Mutating an antibody Fv against a cupin protein

The surface this antibody covers is made mostly of loops, with a few charged side chains on the neighboring strands. It belongs to a cupin type-2 domain-containing protein from Verrucomicrobiota.

Target sequence: MSFLNLEQLPFVGMSYEFAGEKQGAPFSAYIVTAKPGQGPPLHTHPYVEVAFTLEGCATITVGEETHEVNDGGIVVIPANTPHRFVNTGDATLRQIGIHASPRFIQTNLA

Starting Fv: VH: QVQLVQSGAEVKKPGASVKVSCKASGYIYEYAYIHWVRQAPGQGLEWMGYIRLSDGKTKYNEKFKGKATMTSDTSASTAYMELSSLRSDDTAVYYCARLTGPGFFGFAYWGQGTTVTVSS VL: DIVMTQSPSTLSASVGDRVTITCKASQSIYKELAWYQQKPGKAPKLLISDASTLQSGVPSRFSGSGSGTEFTLTISSLQPDDFATYFCQQHLSTPFTFGQGTKLEIK

Backbone model:
């Protein structure tokens, strides 16, 4: 299928899931719509992830660094690097997390 | 129980300024924001912006940039909004409001409102 | 800015009636919609968030529905306490915006 809408994707927790292997793409993506206070636990991926904050305020931890990002913030998360985010704003956090793999692979640390 | 208590009514002349306070009490979570909403006489509600109590981070509705200045006193759990260069069309009730809490949307908590009247 | 348009502006009804208020968004807001009740001289009171989630303590005669661009607030059997002005509000993106209000009056 070459034309999709977000409503056709699985919605799990706070994100629509675009699984590249199911769509014929060499990558996967989470389209995040997190409420204030939402975020995943600390975790790793065996591939690079790039997070694009489209709207809102997120506090993002990558390795031992923690930074607040806002509209237009871009974070590159190296492979096997512990990371998480939390919506520390008061509006919906809209973010796209691009995973450099056609499959989602996640190891939770907490 | 969460409460938002605002400062009392103000009567001002054109060109003056006014500072409205909003003191939060009860449960206050780490990243809590105070929103400011105005309501002109006989009119609807307008979102003016918000301030995060923990560090004073703000966001303004573009319409009110230059008119409103939001500040906070973290130790007193109090948000402030100053309106400058008052005109008669700034006459309104000004509310502070807060979301229900983490994981929830909607302004569940409102101050009682502060009436600001600007007249010559 | 996302424009929220309510209808009707004024609604006259009797105790016991079923009433419906409509709110339209200028673009899709998914389910990011709240409803408020306001009585004269009082702050707004949150009734519903996320289009249909009833706030704790709000009577079950209130319900909300809709997604995308069109939403409704329904009061199944109007009570004397329900005569007030009602506002919708989108909470998808800043600036947050409200509908112009619907005044519900006793017939």
């Amino acid at each position: 299928m070459s034309f999709l809408n977000l409503e056709q994707l699985p919605f799990v927790g706070m994100s629509y899931e675009f699984a590249g292997e199911k769509q014929g793409a060499p990558f996967s993506a989470y389209i995040v719509t997190a409420k204030p206070g939402q975020g995943p636990p600390l975790h790793t991926h065996p591939y690079v992830e790039v997070a694009f904050t489209l709207e809102g305020c997120a506090t993002i931890t990558v390795g031992e660094e923690t930074h607040e990002v806002n509209d237009g913030g871009i974070v590159v998360i190296p492979a096997n690097t512990p990371h998480r985010f939390v919506n520390t704003g008061d509006a919906t956090l809209r973010q796209i997390g691009i995973h450099a793999s056609p499959r989602f692979i996640q190891t939770n640390l907490a | 129980q969460v409460q938002l208590v605002q400062s009392g009514a103000e009567v001002k002349k054109p060109g003056a300024s006014v500072k409205v306070s909003c003191k939060a009490s009860g449960y206050i979570y780490e990243y809590a924001y105070i929103h400011w909403v105005r309501q002109a006489p006989g009119q609807g509600l307008e979102w003016m912006g918000y301030i995060r109590l923990s560090d004073g981070k703000t966001k303004y509705n573009e319409k009110f940039k230059g008119k409103a200045t939001m500040t906070s006193d973290t130790s007193a759990s109090t948000a402030y909004m100053e309106l400058s260069s008052l005109r008669s069309d700034d006459t309104a009730v000004y509310y502070c409001a807060r979301l229900t809490g983490p994981g929830f949307f909607g302004f569940a908590y409102w101050g009682q409102g502060t009436t600001v009247t600007v007249s010559s | 800015d996302i424009v929220m348009t309510q209808s009707p502006s004024t609604l006259s009804a009797s105790v016991g009636d079923r009433v419906t208020i409509t709110c339209k968004a200028s673009q899709s807001i998914y389910k990011e919609l709240a409803w408020y009740q306001q009585k004269p001289g009082k702050a707004p009171k949150l009734l519903i968030s996320d289009a249909s989630t009833l706030q704790s303590g709000v009577p079950s005669r209130f319900s909300g529905s809709g997604s995308g661009t069109e939403f409704t607030l329904t009061i199944s059997s109007l009570q004397p306490d329900d005569f007030a002005t009602y506002f919708c509000q989108q909470h998808l993106s800043t600036p947050f915006t409200f509908g112009q209000g619907t005044k519900l009056e006793i017939k």

Every structure and every effect on binding here is computed, not measured. Numbering is sequential along each chain, and each variant is built on the incumbent, the best design so far.

In the starting model, heavy Y31, Y33, H35 and Y50 gather around the target loop running from T88 to T92, while CDR-H3 lies against target P36. Heavy R52 and K57 form salt bridges with target E68, and light D50 forms one with target K35.

The first mutation is heavy Y33T in CDR-H1, where the tyrosine lies along target T88, G89 and D90 and hydrogen bonds to the T88 backbone. Predicted binding goes down sharply, and the Fv can no longer be placed reliably. Threonine keeps a hydroxyl but is probably too short to deliver it, and has no ring to cover the loop.

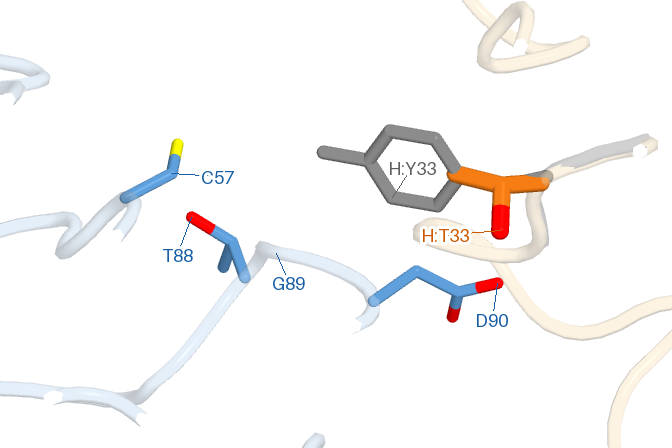
Heavy Y33T overlaid on the incumbent's pose, with the old side chain gray, the new one orange, and target C57, T88, G89 and D90 blue. These views use one predicted model apiece and draw its polar contacts as dashes; the discussion ignores those that don't recur across predictions.

Heavy G103K puts a side chain on a CDR-H3 glycine that makes a main-chain hydrogen bond with target P36. Its computed affinity comes out far behind the incumbent's, with no trustworthy pose. The close approach may need glycine's small size or its backbone freedom.

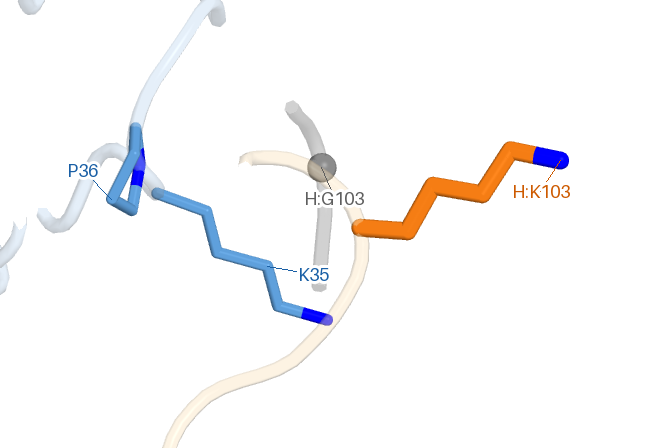
Heavy G103K beside target K35 and P36.

Heavy Y50D replaces a CDR-H2 ring resting against target D90. It produces much weaker predicted binding and an uncertain pose. The likely cost is twofold: packing is lost, and one carboxylate is set beside another.

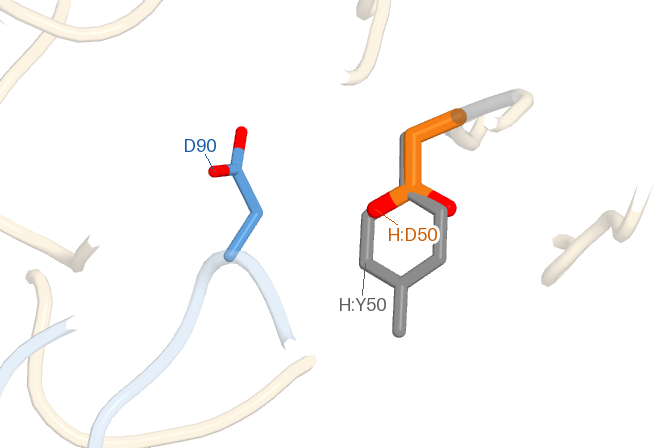
Heavy Y50D overlaid on the incumbent's pose near target D90.

Heavy Y33R returns to the tyrosine covering target T88 through D90. On this prediction, binding would be far weaker, and no dependable complex emerges. Arginine has the reach threonine lacks, so the two results together suggest a need for tyrosine's flat, rigid shape and precisely placed hydroxyl.

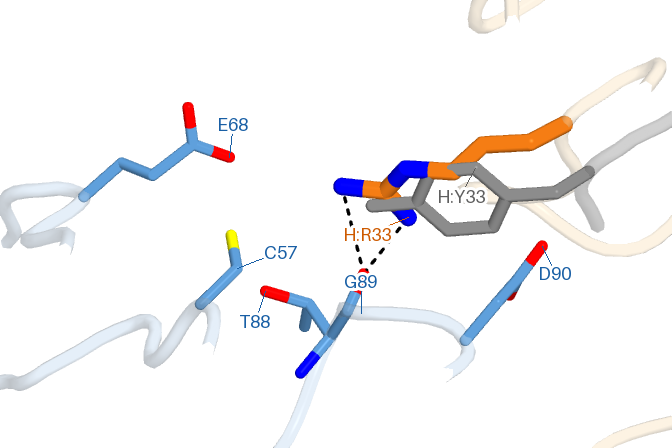
Heavy Y33R with target C57, E68, T88, G89 and D90.

Light S93N alters a CDR-L3 serine that only grazes target E55. Grafting it onto the incumbent greatly loosens the modelled grip and leaves the placement doubtful. So faint a contact does not explain the loss.

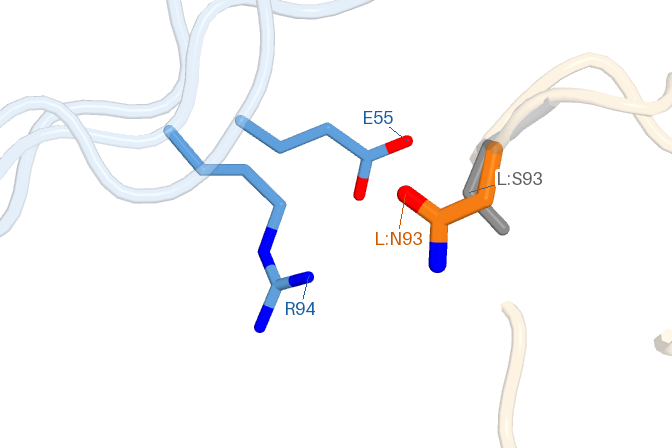
Light S93N overlaid on the incumbent's pose near target E55 and R94.

Light E32Y and light D50W come together. The CDR-L1 glutamate brushes target T92, and the CDR-L2 aspartate pairs with target K35. Predicted binding falls steeply, without a credible pose. Trading a salt bridge for aromatic bulk is a plausible cause, though the two mutations cannot be separated here.

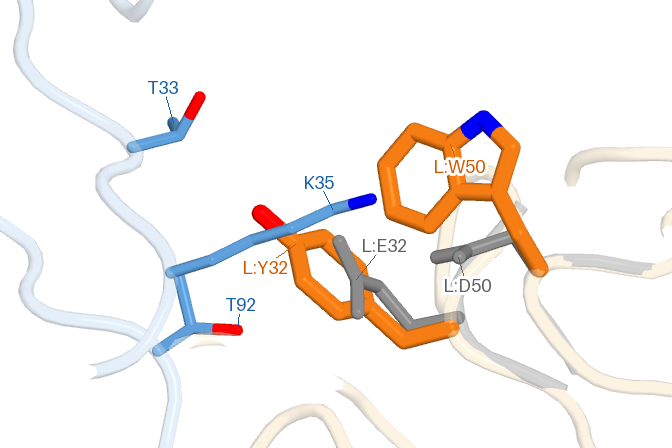
Light E32Y and D50W overlaid on the incumbent's pose near target T33, K35 and T92.

Light E32N changes only that glutamate by target T92, making it a shorter, neutral amide. Expected affinity ends up far behind the incumbent's, and the pose is unreliable. Charge or reach may matter, but the marginal contact offers little explanation.

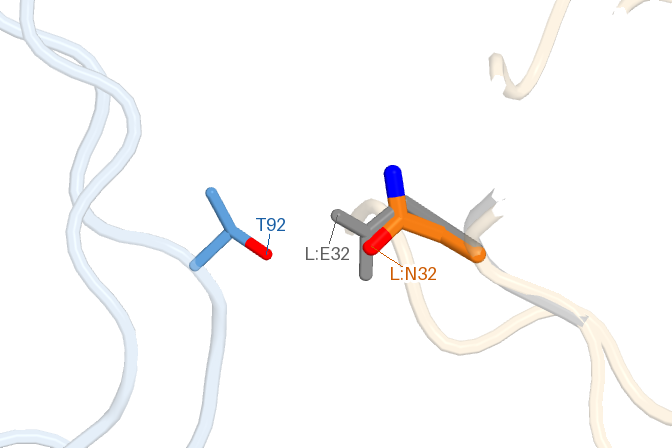
Light E32N overlaid on the incumbent's pose near target T92.

Light T94L replaces a CDR-L3 residue whose backbone hydrogen bonds to target E55. The result is much weaker computed binding, with no convincing placement. Leucine has the same backbone atoms, so I suspect its bulk disturbs the loop that presents them.

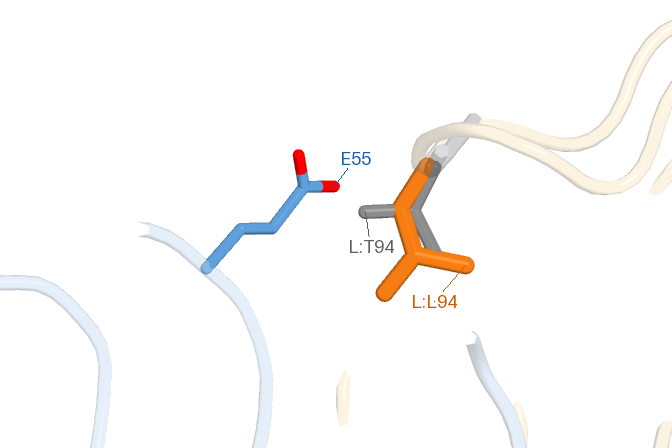
Light T94L overlaid on the incumbent's pose near target E55.

Heavy Y31N removes a CDR-H1 ring that leans on target T88. The prediction makes binding far weaker and leaves the complex ill defined. A small amide presumably cannot supply the ring's packing surface.

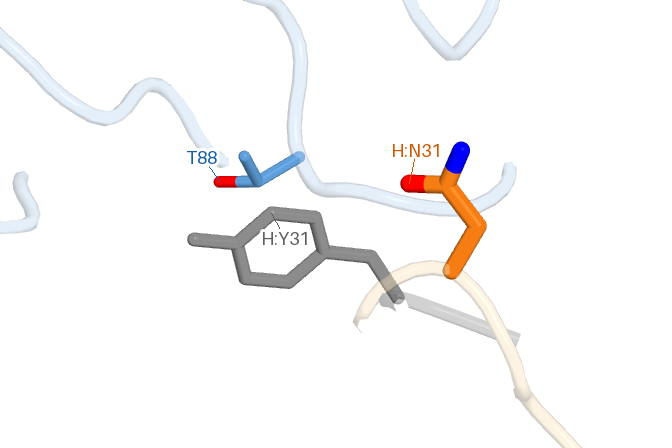
Heavy Y31N overlaid on the incumbent's pose near target T88.

Heavy F105L, still on the starting design, trims a CDR-H3 side chain lying against target K35, P36, A91 and T92. Grafting it in improves the predicted grip, and this variant becomes the incumbent. The leucine keeps the first three contacts and gives up target T92, which now hydrogen bonds to light E32. The smaller hydrophobe may leave room for that polar contact.

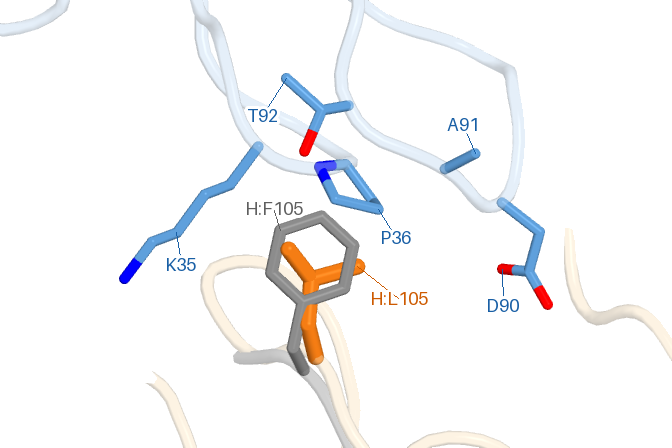
Heavy F105L among target K35, P36, D90, A91 and T92.

Next are heavy K59H and light D50Y. In the incumbent, the CDR-H2 lysine only skims target D71, while the aspartate still pairs with target K35. Computed binding drops a long way, and the pose cannot be trusted. Both variants that remove light D50 fare badly, which points to its salt bridge, although neither isolates it.

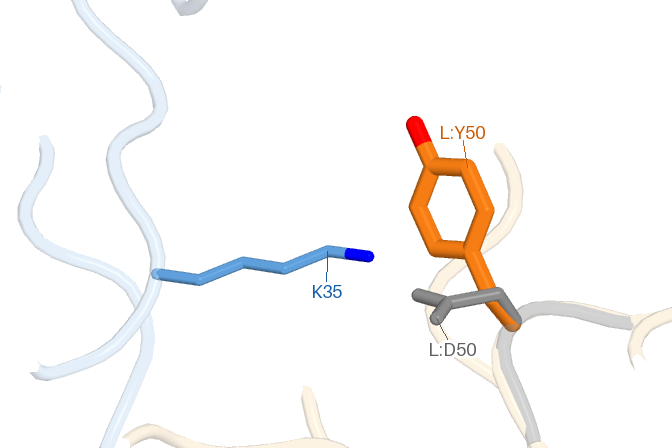
Light D50Y overlaid on the incumbent's pose near target K35.

Heavy F104Y adds a hydroxyl to a CDR-H3 ring that just reaches target P36, and its companion, light F96L, shrinks a CDR-L3 residue packed against target A91. The pair's predicted affinity trails the incumbent's by a wide margin. There is no reliable structure to inspect, and either mutation could be responsible.

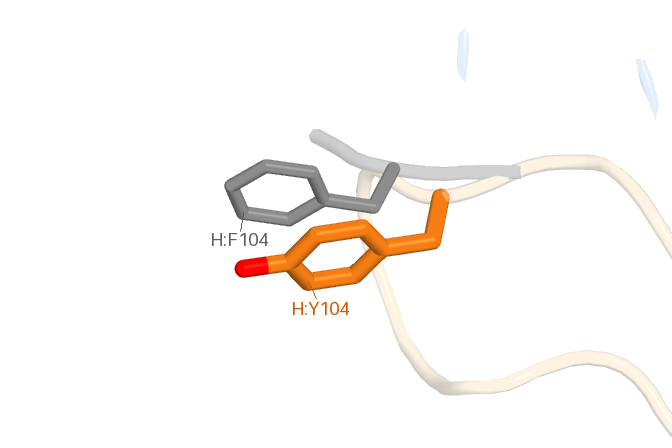
Heavy F104Y, with no target residue near enough to draw.

Light F96Y, alone, keeps the ring against target A91 and adds a hydroxyl. It yields far weaker modelled binding and no secure pose. Burying a hydroxyl beside alanine's methyl group may be costly, and a snug nonpolar site sized for phenylalanine would fit the leucine variant too.

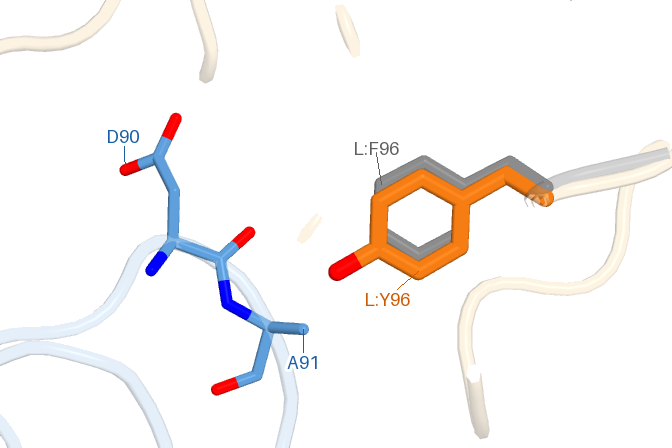
Light F96Y overlaid on the incumbent's pose near target D90 and A91.

Heavy F107W enlarges a CDR-H3 residue with no consistent target contact. On this prediction, binding would be stronger, and the mutation joins heavy F105L in the incumbent. The tryptophan itself only grazes target D90. Elsewhere, heavy L99 gains packing against target P36, and light Y30 shifts from target L6 to R94. Heavy H35 loses its packing against target D90, and light T94 its backbone bond to target E55. The benefit looks indirect, perhaps from the larger ring resettling nearby loops.

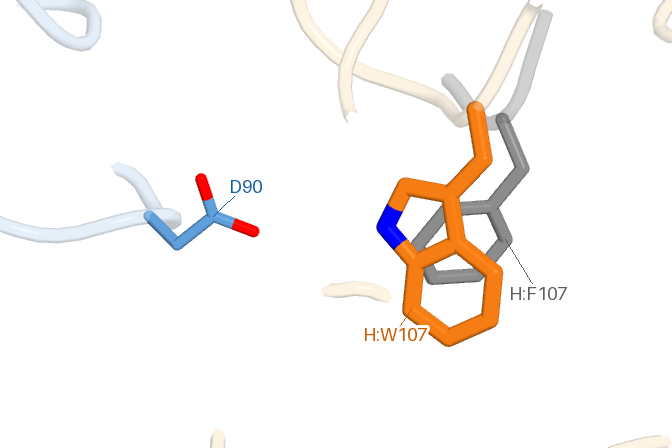
Heavy F107W near target D90.

Heavy A32M and heavy T100R lengthen side chains in CDR-H1 and CDR-H3, neither in steady contact with the target. Adding them tightens the computed grip, and both are carried forward. The new residues make no steady contact either, so the interface does not explain the gain, and neither can be credited alone.

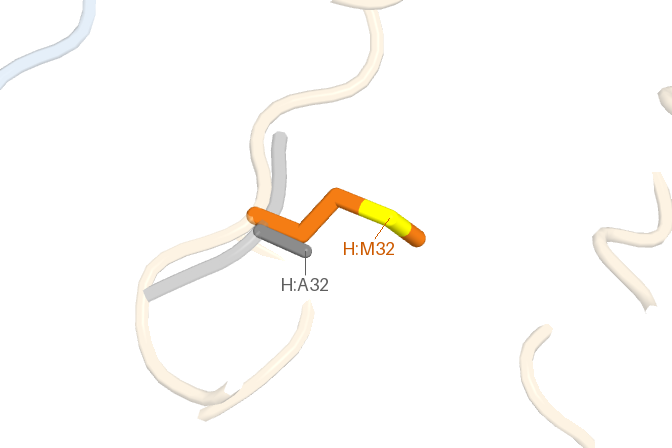
Heavy A32M, with no target residue near enough to draw.

Heavy Y31S revisits the ring on target T88. Predicted binding goes down, and the incumbent stands. Serine still packs there, but probably offers too little surface, like asparagine. This loss is milder, though the two were tried on different backgrounds.

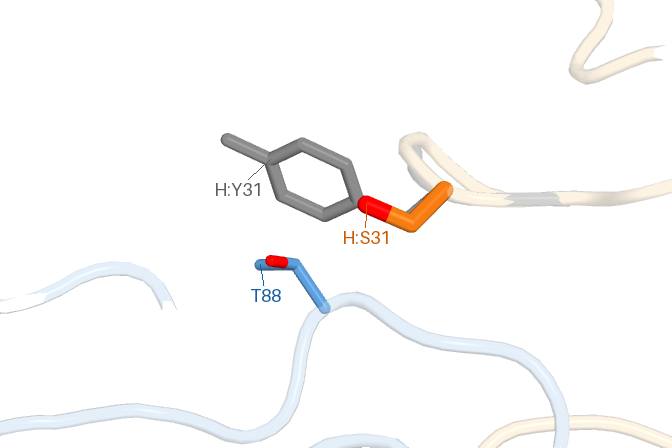
Heavy Y31S beside target T88.

Light Y30L and light S93E replace a CDR-L1 ring lying on target R94 and the serine grazing target E55. Expected affinity comes out behind the incumbent's, so neither is kept. The leucine packs against target L6 and E7, while the glutamate lies against target E55 and forms a salt bridge with target R94. Heavy K59 gains salt bridges to target E55 and D71, and light T94 recovers its backbone bond, but light L92 loses its packing against target E55. Lost packing and two adjacent acids may outweigh the new polar contacts, with each mutation's share unknown.

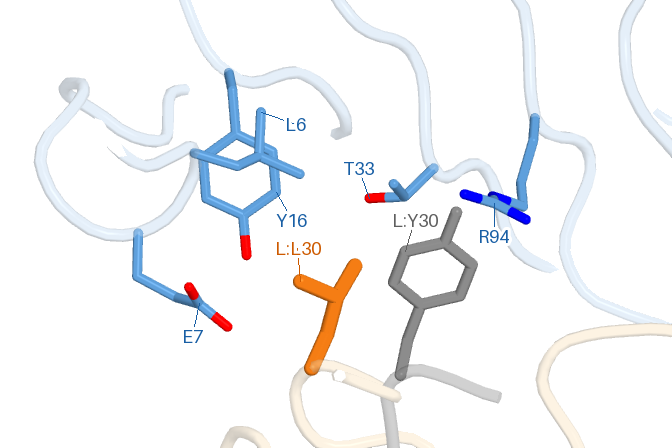
Light Y30L with target L6, E7, Y16, T33 and R94.

Heavy P102K replaces a CDR-H3 proline that brushes target P36 and G37. It produces much weaker predicted binding. The Fv adopts a different pose, with the lysine making a main-chain hydrogen bond to target N108. Proline probably helps hold the loop in the shape that brings heavy G103 to target P36.

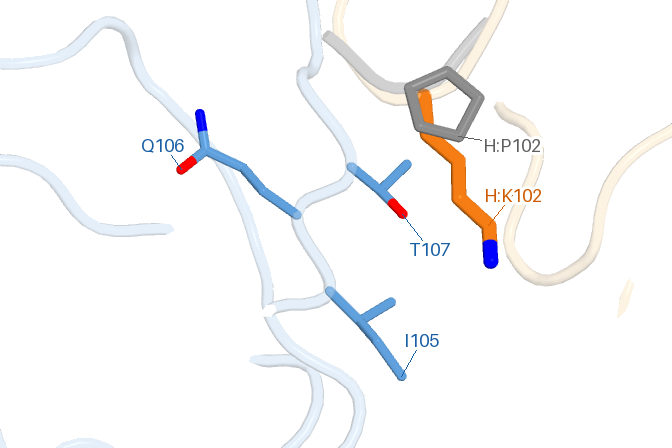
Heavy P102K near target I105, Q106 and T107, with the incumbent overlaid on the variant's pose.

The best design overall carries heavy A32M, T100R, F105L and F107W, with the light chain unchanged. Its predicted binding is far better than the starting design's, and its interface is modelled with moderate confidence.

Final Fv: VH: QVQLVQSGAEVKKPGASVKVSCKASGYIYEYMYIHWVRQAPGQGLEWMGYIRLSDGKTKYNEKFKGKATMTSDTSASTAYMELSSLRSDDTAVYYCARLRGPGFLGWAYWGQGTTVTVSS VL: DIVMTQSPSTLSASVGDRVTITCKASQSIYKELAWYQQKPGKAPKLLISDASTLQSGVPSRFSGSGSGTEFTLTISSLQPDDFATYFCQQHLSTPFTFGQGTKLEIK

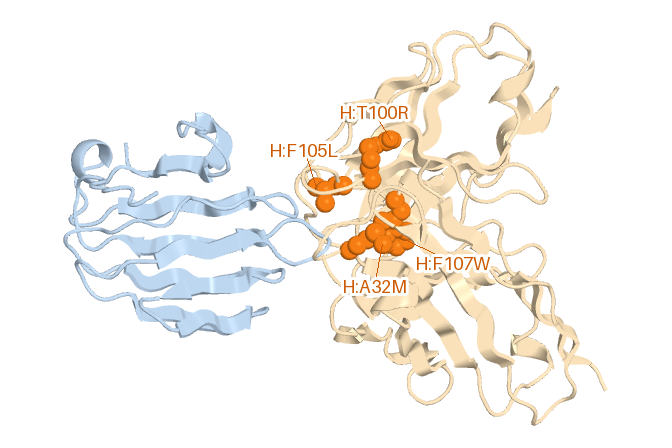
The final complex, with the target pale blue, the Fv pale orange and the mutated side chains as orange spheres.

What the predictions favor is a close fit around two target loops. On the loop from target T88 to T92, that means tyrosines at heavy 31 and 33 and phenylalanine at light 96. The final model also has heavy H35 hydrogen bonding to target D90, and packing against it again, with light E32 bonding to target T92. At target K35 and P36, the preference is for glycine at heavy 103, proline before it, and leucine over phenylalanine at heavy 105, alongside heavy L99.

Complementary charges surround this core: light D50 meets target K35, and heavy R52 and K57, which are never varied, meet target E68. Light Y30 and L92 add packing against target R94 and E55. Behind the contacts, the predictions favor tryptophan at heavy 107 and the pairing of heavy M32 with R100. They argue against shrinking the CDR-H1 tyrosines, putting an acid at heavy 50, adding a hydroxyl at light 96, or placing lysine at the tip of CDR-H3. Light S93 and T94 are also best left as they are, however little their side chains appear to do.